The target is a sulfotransferase domain-containing protein from Penicillium, shown here as the stretch that was modelled: MRYWRNDYPRIILKEVDFLRENFPNVPPAHVYIVLYRNFQDKEKPITEISQVFYTLDDANDLVMTIFKEHFLLWFMQSSEFENWVRGPGLPQVNPSYKHVVNWNLHPRDGTLLLQAREEMMPGVMDLLGSVEVLYHVIQGL

The starting binder is a minibinder of 71 residues: SRRARLLERLAELGQERADARAGFRAQVEEVEANLSGGEAEARIAEILEDALDIRRKNWRKIEKVQRKLRQ

Predicted structure:
Amino acid sequence: MRYWRNDYPRIILKEVDFLRENFPNVPPAHVYIVLYRNFQDKEKPITEISQVFYTLDDANDLVMTIFKEHFLLWFMQSSEFENWVRGPGLPQVNPSYKHVVNWNLHPRDGTLLLQAREEMMPGVMDLLGSVEVLYHVIQGL
Amino acid sequence: SRRARLLERLAELGQERADARAGFRAQVEEVEANLSGGEAEARIAEILEDALDIRRKNWRKIEKVQRKLRQ
Repeated sequence: MRYWRNDYPRIILKEVDFLRENFPNVPPAHVYIVLYRNFQDKEKPITEISQVFYTLDDANDLVMTIFKEHFLLWFMQSSEFENWVRGPGLPQVNPSYKHVVNWNLHPRDGTLLLQAREEMMPGVMDLLGSVEVLYHVIQGL
Repeated sequence: SRRARLLERLAELGQERADARAGFRAQVEEVEANLSGGEAEARIAEILEDALDIRRKNWRKIEKVQRKLRQ
């Protein structure tokens, strides 16, 4: 069992599970690339390919592992996940939430995106980092 | 336990982060009370840059703790 599974909002887990059940395996003409980015230290920004997978499920699982390991404060803010907002864009700011997670599953390919945001200026949620799956077609095959 | 101490340290760093943010907001409020227009905007930009530097240094400490928790 993934040790982090109960630390994520139920709706994210349900949608990931639904995609696993409903996307057929395809021969590898593509890969899923797990990309970790951290912008909290502007003098030493991080952009890393953490792993490359043939399967979406393995890639999405690693996104959740890496996000938990690198953005632990975002799991300590609220036990009810009210600060976890679905969408690729900047959320509408709720003054009660200093640490916000934006999440999305790409509708075309089921790839997971998690973004860690934090308010510094009132009403402005800075993007501090992300973990995501990129779908990449293998060229020349 | 070592893990419990690391989690306690992480909570302390999170509190320091919140305190620094509150200090930043207090400084901005003082500027807005005493300055206006472009002068206020320039001063706020300086205060913000310093606050973001403090957040960056706080993050370095947090990541050190998080690395230890992953070991």

Every structure and every outcome below was computed, and none of these effects has been checked in a laboratory.

## Trial 1: R21D, W59Q, E63S

Trial 1 made three replacements in the starting design, R21D on helix 1 with W59Q and E63S on helix 2, and the set was predicted to be strongly damaging. In the baseline, R21 formed a salt bridge with the target's E119, hydrogen-bonded to that residue's backbone and lay against K98. W59 covered N38, Q40 and D41, while E63 made only slight contact with H70. With all three changed, the model found no reliable way to dock the binder. A likely contributor is charge: D21 would set a negative side chain near the negative E119. The starting design remained the baseline.

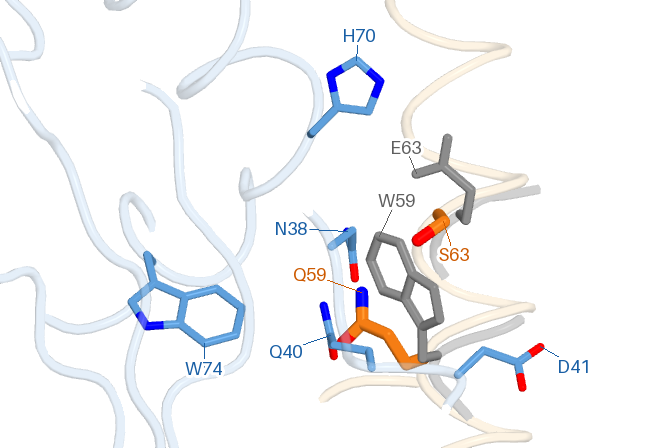
W59Q and E63S laid onto the earlier design's pose, with the old side chains in gray, the new ones in orange and the target's N38, Q40, D41, H70 and W74 in blue. The close-ups each come from a single predicted structure, whose polar contacts are dashed; the text goes by what most predictions agree on, which may be fewer bonds.

## Trial 2: R17L, F24I, R56E

This trial combined R17L and F24I on helix 1 with R56E on helix 2, and the result was computed to be highly unfavorable. R17 had paired with the target's E118 and hydrogen-bonded to Q40. F24 had rested on M120 and M121, and R56 had bridged to E43 while touching D41. None of these contacts could be placed with confidence afterward. The charge changes offer a plausible reason, since leucine cannot pair with E118 and E56 would face two acids, but the trial cannot separate the three effects. The baseline did not change.

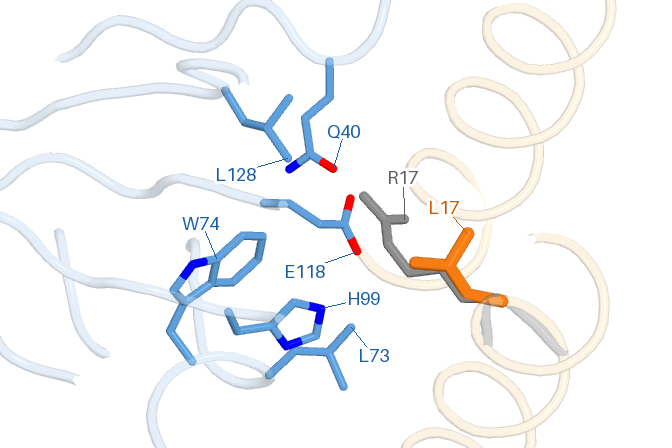
R17L laid onto the earlier design's pose, near the target's Q40, L73, W74, H99, E118 and L128.

## Trial 3: R25F, L48Q

R25F on helix 1 and L48Q on helix 2 were predicted to be tolerated together, with the design coming out about level with the baseline. R25 had formed a salt bridge with the target's E119 and touched P122. F25 gave up that charge pair but spread over E119, M120, M121 and P122. At position 48, glutamine kept the contact with M121 that leucine had made. Perhaps the wider greasy contact of phenylalanine made up for the lost salt bridge. With no clear gain, neither replacement was carried forward.

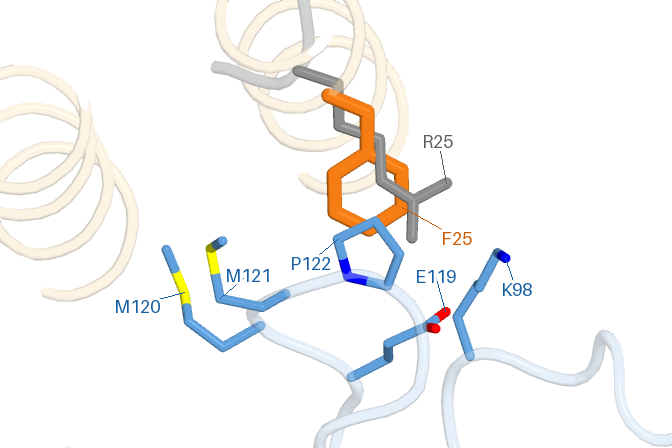
R25F beside the target's K98, E119, M120, M121 and P122.

## Trial 4: L10A, R17F

Two helix 1 replacements, L10A and R17F, were predicted to be severely damaging as a pair. L10 had nestled against the target's L72, L73 and M76, and R17 had held E118 by charge and Q40 by a hydrogen bond. The variant gave no dependable docked arrangement. Alanine offers much less greasy surface than leucine, and phenylalanine has no charge to offer E118, so either loss could have contributed. The baseline was still the starting design.

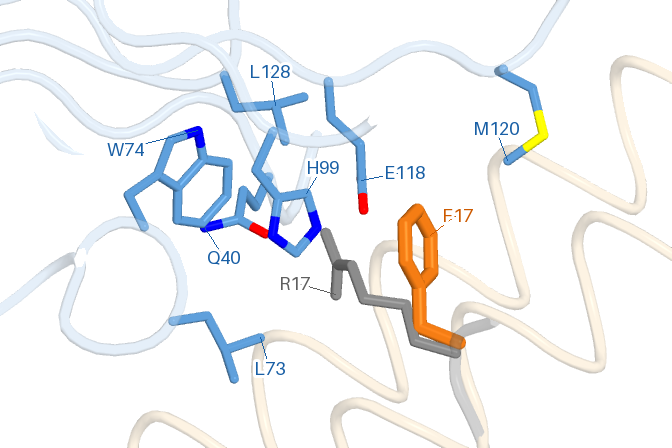
R17F laid onto the earlier design's pose, near the target's Q40, L73, W74, H99, E118, M120 and L128.

## Trial 5: R17D, A51V

Here R17D on helix 1 was joined by A51V on helix 2, and the pair was computed to be very unfavorable. R17 again started with its salt bridge to the target's E118 and its hydrogen bond to Q40, whereas A51 only brushed M120. Neither new side chain could be assigned trustworthy contacts. Putting aspartate where arginine had met a glutamate probably swapped attraction for repulsion, though the part played by V51 is unknown. Both replacements were dropped.

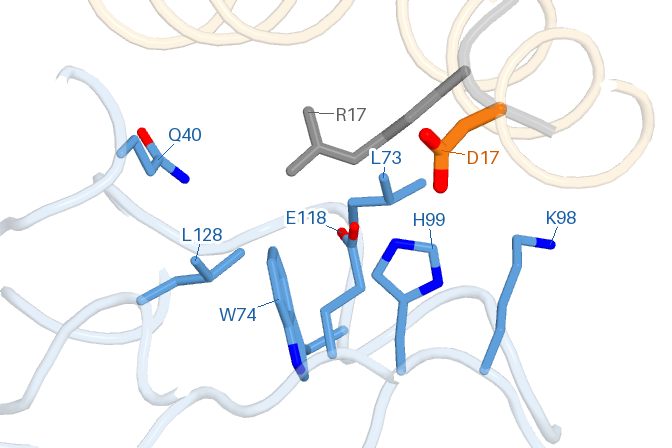
R17D with the target's Q40, L73, W74, K98, H99, E118 and L128.

## Trial 6: R21H, A51K, E63I

R21H on helix 1, with A51K and E63I on helix 2, was predicted to be heavily damaging. This time the model did dock the binder. H21 still touched the target's K98 and E119 and hydrogen-bonded to E119, but the salt bridge was gone. K51 gained hydrogen bonds to the backbone of E119 and M120, and I63 made no lasting contact. Meanwhile F24, L52 and R55 all lost their contact with M120. The longer, charged lysine may have disturbed the packing around that methionine. The baseline stood.

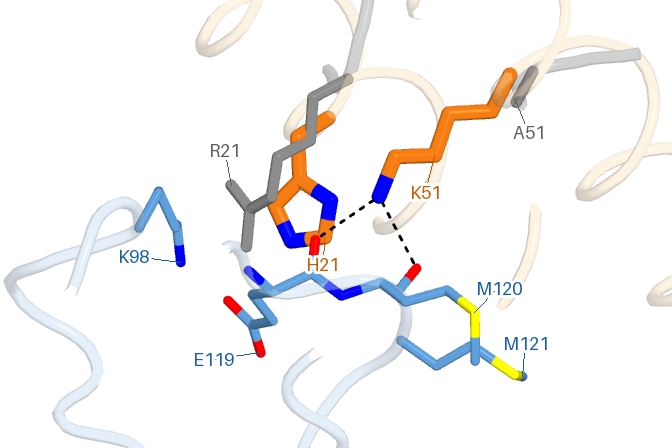
R21H and A51K around the target's K98, E119, M120 and M121.

## Trial 7: L48D, R56A

Both replacements in this trial, L48D and R56A, sat on helix 2, and together they were predicted to be advantageous. D48 kept the contact with the target's M121 that L48 had made. A56 still touched D41 but lost the salt bridge that R56 had formed with E43. Elsewhere, R21 gained contact with M120, V28 with P122 and I47 with M121, while L52 let go of M120. The contacts do not fully explain why giving up a salt bridge should help, and the two effects cannot be separated. Both replacements were carried forward into a new baseline.

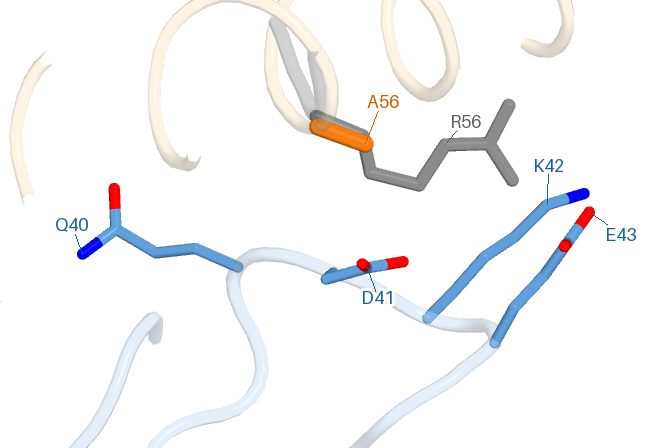
R56A near the target's Q40, D41, K42 and E43.

## Trial 8: F24Q, R70H

Added to the new baseline, F24Q on helix 1 and R70H on helix 2 were computed to be strongly unfavorable. F24 had been buried against the target's methionines, while Q24 only skimmed M120. R70 had hydrogen-bonded to the backbone of E69; H70 bonded to the E69 side chain instead and stayed in contact with it. W59 picked up F71 and W74, but L10 lost L73, R25 lost its salt bridge with E119 and V28 lost P122. A polar glutamine is probably a poor substitute for phenylalanine beside methionine. The baseline was kept.

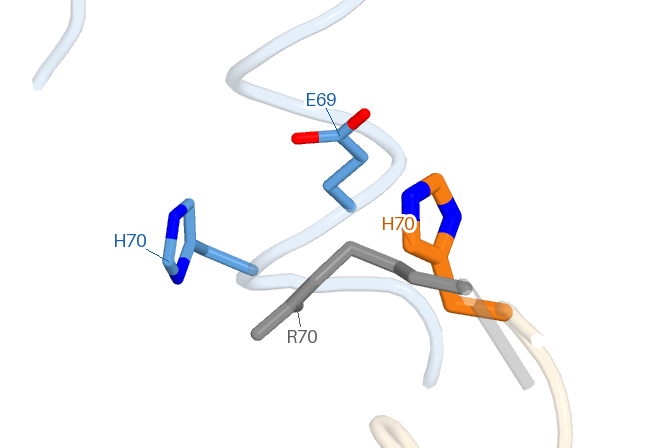
R70H beside the target's E69 and H70.

## Trial 9: A51G, A56E, R60N

Three helix 2 replacements, A51G, A56E and R60N, were predicted to be badly damaging in combination. A51 had touched the target's M121, and G51 made no steady contact. E56 brought a negative charge close to D41, and N60 lost the salt bridge that R60 had made with the same aspartate. R17 also lost its hydrogen bond to Q40, and R55 its salt bridge with E118. The simplest reading is that D41 went from facing a positive partner to facing a negative one. A56 and the other baseline residues were retained.

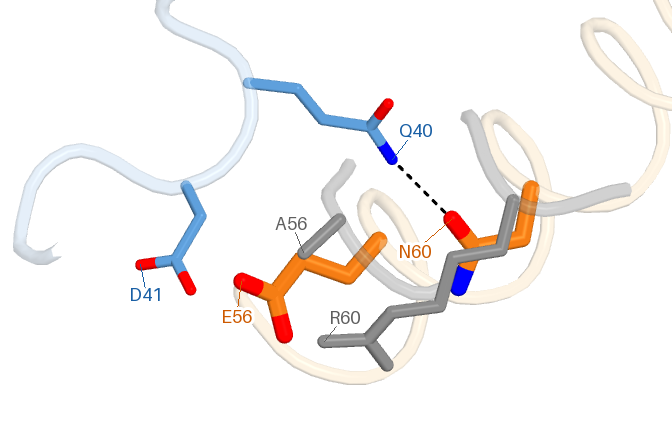
A56E and R60N around the target's Q40 and D41.

## Trial 10: L7F, W59H

L7F on helix 1 and W59H on helix 2 were computed to be favorable together. Position 7 lay at the edge, where leucine had grazed the target's L72 and M76 and phenylalanine grazed only M76. W59 had covered N38, Q40 and D41; H59 touched Q40 alone but formed a hydrogen bond with it. R17 also gained contact with L73, and Q66 with L72. Histidine's polar ring may suit Q40 better than tryptophan's larger, greasier one, although the contribution of F7 was not isolated. Both replacements joined the baseline.

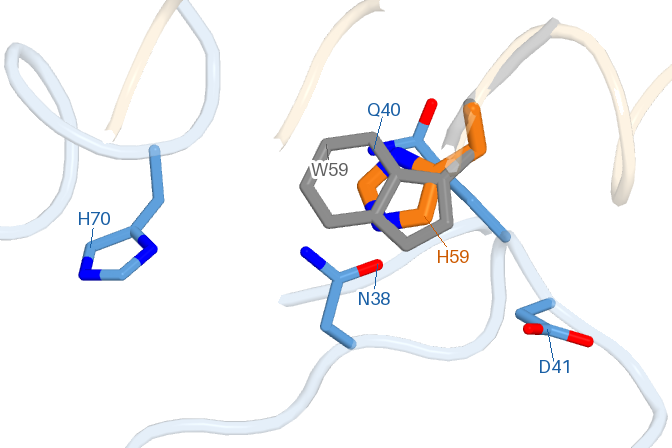
W59H with the target's N38, Q40, D41 and H70.

## Trial 11: R25F, I44T, R70Y

R25F on helix 1 returned, now with I44T and R70Y on helix 2, and the trio was predicted to be advantageous. R25 had touched only the target's P122 in this baseline, while F25 reached E119, M121 and P122. T44 kept the same faint contact with M121 as I44. Y70 lost the hydrogen bond to the backbone of E69 but lay against both E69 and L72. The added aromatic surface at positions 25 and 70 plausibly helped, though no single replacement can claim the gain. All three were carried forward.

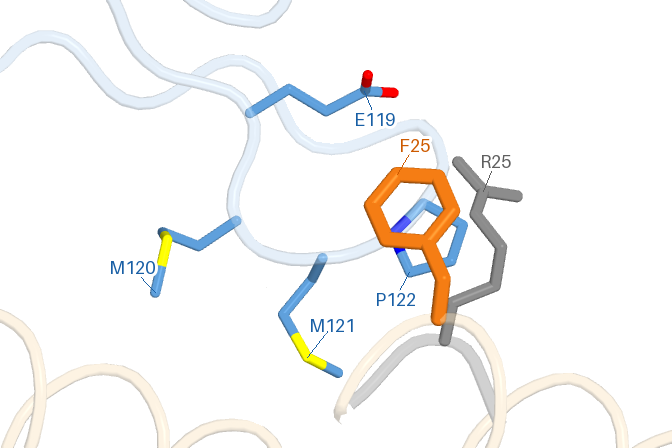
R25F against the target's E119, M120, M121 and P122.

## Trial 12: R21H, F24Y, I62R

R21H and F24Y on helix 1, with I62R on helix 2, were computed to be severely unfavorable. R21 had held the target's E119 through a salt bridge and a backbone hydrogen bond, F24 had pressed on M120, and I62 had lain against L73. The model no longer settled on a believable complex. One likely problem is R62, which would bring a charged side chain to a greasy leucine, but the other two changes may matter just as much. The baseline was unchanged.

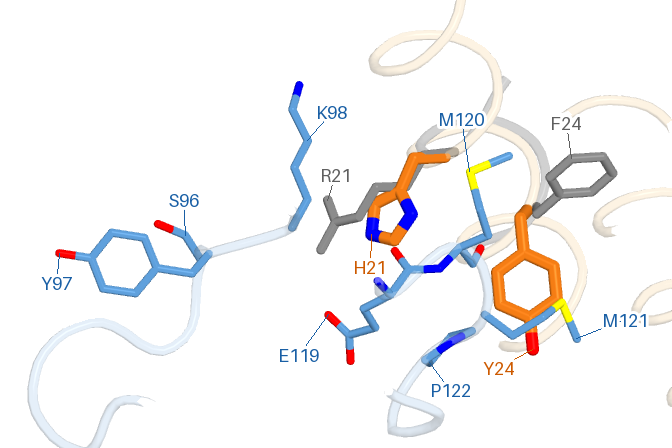
R21H and F24Y laid onto the earlier design's pose, near the target's S96, Y97, K98, E119, M120, M121 and P122.

## Trial 13: I47A, R55M

Two helix 2 replacements, I47A and R55M, were predicted to be profoundly damaging. I47 had rested on the target's M121. R55 had formed salt bridges with both E118 and D126, and had also touched Q40, M120 and L128. Once both were replaced, no binding arrangement could be trusted. Methionine is long enough to fill space but carries no charge, so the loss of two acidic partners is a reasonable suspect. Neither replacement was kept.

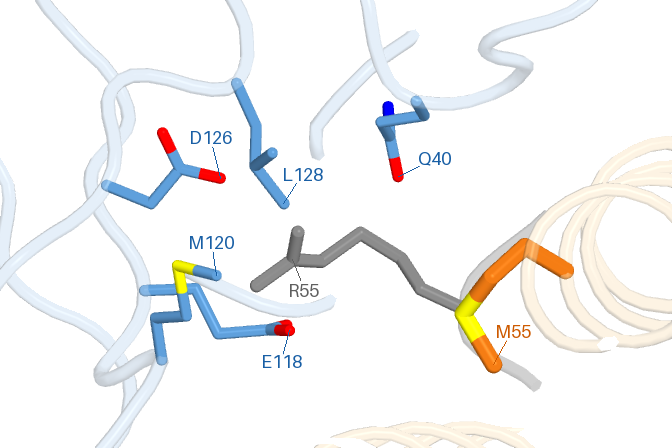
R55M among the target's Q40, E118, M120, D126 and L128.

## Trial 14: R17G, L69I

R17G on helix 1 and L69I on helix 2 were computed to be extremely unfavorable as a pair. R17 had combined a salt bridge to the target's E118, a hydrogen bond to Q40 and contact with L73, whereas L69 had met L72 only lightly. The docked arrangement was lost. Glycine has no side chain with which to replace any of the arginine's contacts, which probably counted for more than the subtle switch from leucine to isoleucine. The baseline carried on as before.

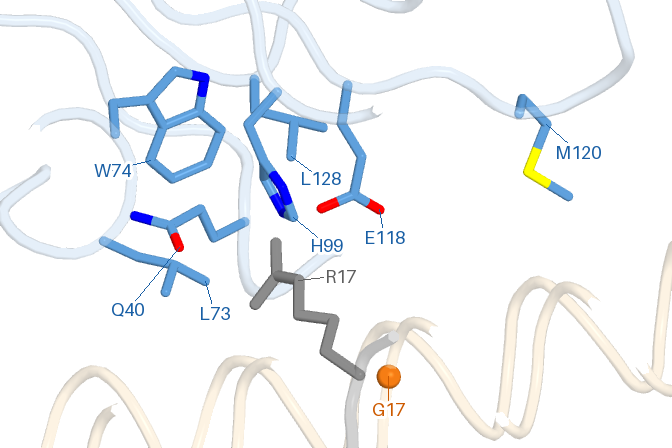
R17G near the target's Q40, L73, W74, H99, E118, M120 and L128.

## Trial 15: R21H, F25R

Both replacements here, R21H and F25R, were on helix 1, the second restoring the original arginine. Together they were predicted to be strongly damaging. H21 touched the target's E118 and M120 but lost R21's salt bridge and backbone hydrogen bond with E119. R25 hydrogen-bonded to the backbone of M120 and kept P122, yet gave up E119 and M121. R17, F24 and I47 each lost a greasy contact too. The missing charge pair at E119 is a likely part of the cause. F25 and R21 stayed in the baseline.

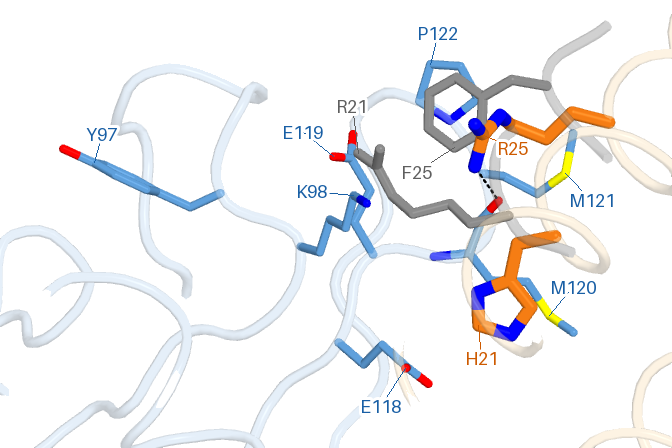
F25R and R21H around the target's Y97, K98, E118, E119, M120, M121 and P122.

## Trial 16: A11L, F25M, A51R

A11L and F25M on helix 1, with A51R on helix 2, were computed to be highly unfavorable. L11 gained contact with the target's M76, and M25 kept M121 and P122 but lost E119. R51 gained a salt bridge with D126 and moved from M121 to M120. Even so, V28 lost both M121 and P122, and R17 lost L73. The large arginine may have crowded a spot that suited alanine, so that its new salt bridge did not pay for the disruption. None of the three was adopted.

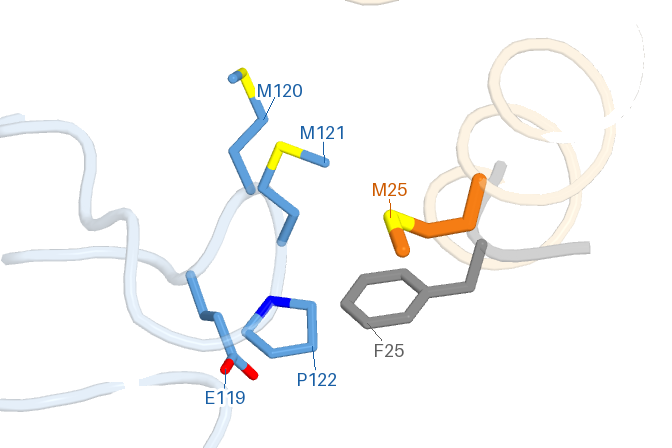
F25M beside the target's E119, M120, M121 and P122.

## The final design and what this target wants

The best design was the baseline set in trial 11, carrying L7F, R25F, I44T, L48D, R56A, W59H and R70Y, and it was predicted to be far better than the start: SRRARLFERLAELGQERADARAGFFAQVEEVEANLSGGEAEARTAEIDEDALDIRAKNHRKIEKVQRKLYQ

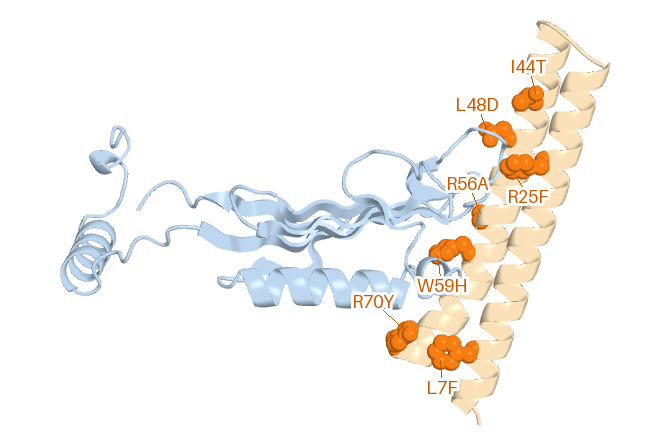
The whole final complex, with the target in pale blue, the binder in pale orange and the side chains that differ from the start as orange spheres.

The predictions favor arginine wherever the binder meets the target's acids: R17 at E118, R21 at E119, R55 at E118 and D126, and R60 at D41. Every set that replaced one of these fared far worse, though each included other changes. Position 56 is different: alanine appeared in a winning pair, while glutamate, near D41, appeared only in losing sets.

Around M120, M121 and P122, the predictions favor greasy side chains. F24 and I47 were never replaced without a large predicted loss, and F25 was tolerated once and later part of a gain. L10 and I62 play a similar role at L72, L73 and M76. Position 51 seems best left as a small alanine, since glycine, valine, lysine and arginine all came in failing combinations.

Histidine at 59, beside Q40, and tyrosine at 70, beside E69 and L72, both arrived in favorable sets. What to avoid is negative charge facing E118, E119 or D41, and polar or charged groups against the greasy patches. D48, which touches M121 in the best design, shows that this last rule has exceptions. Because replacements were nearly always tested together, these are leanings rather than proofs.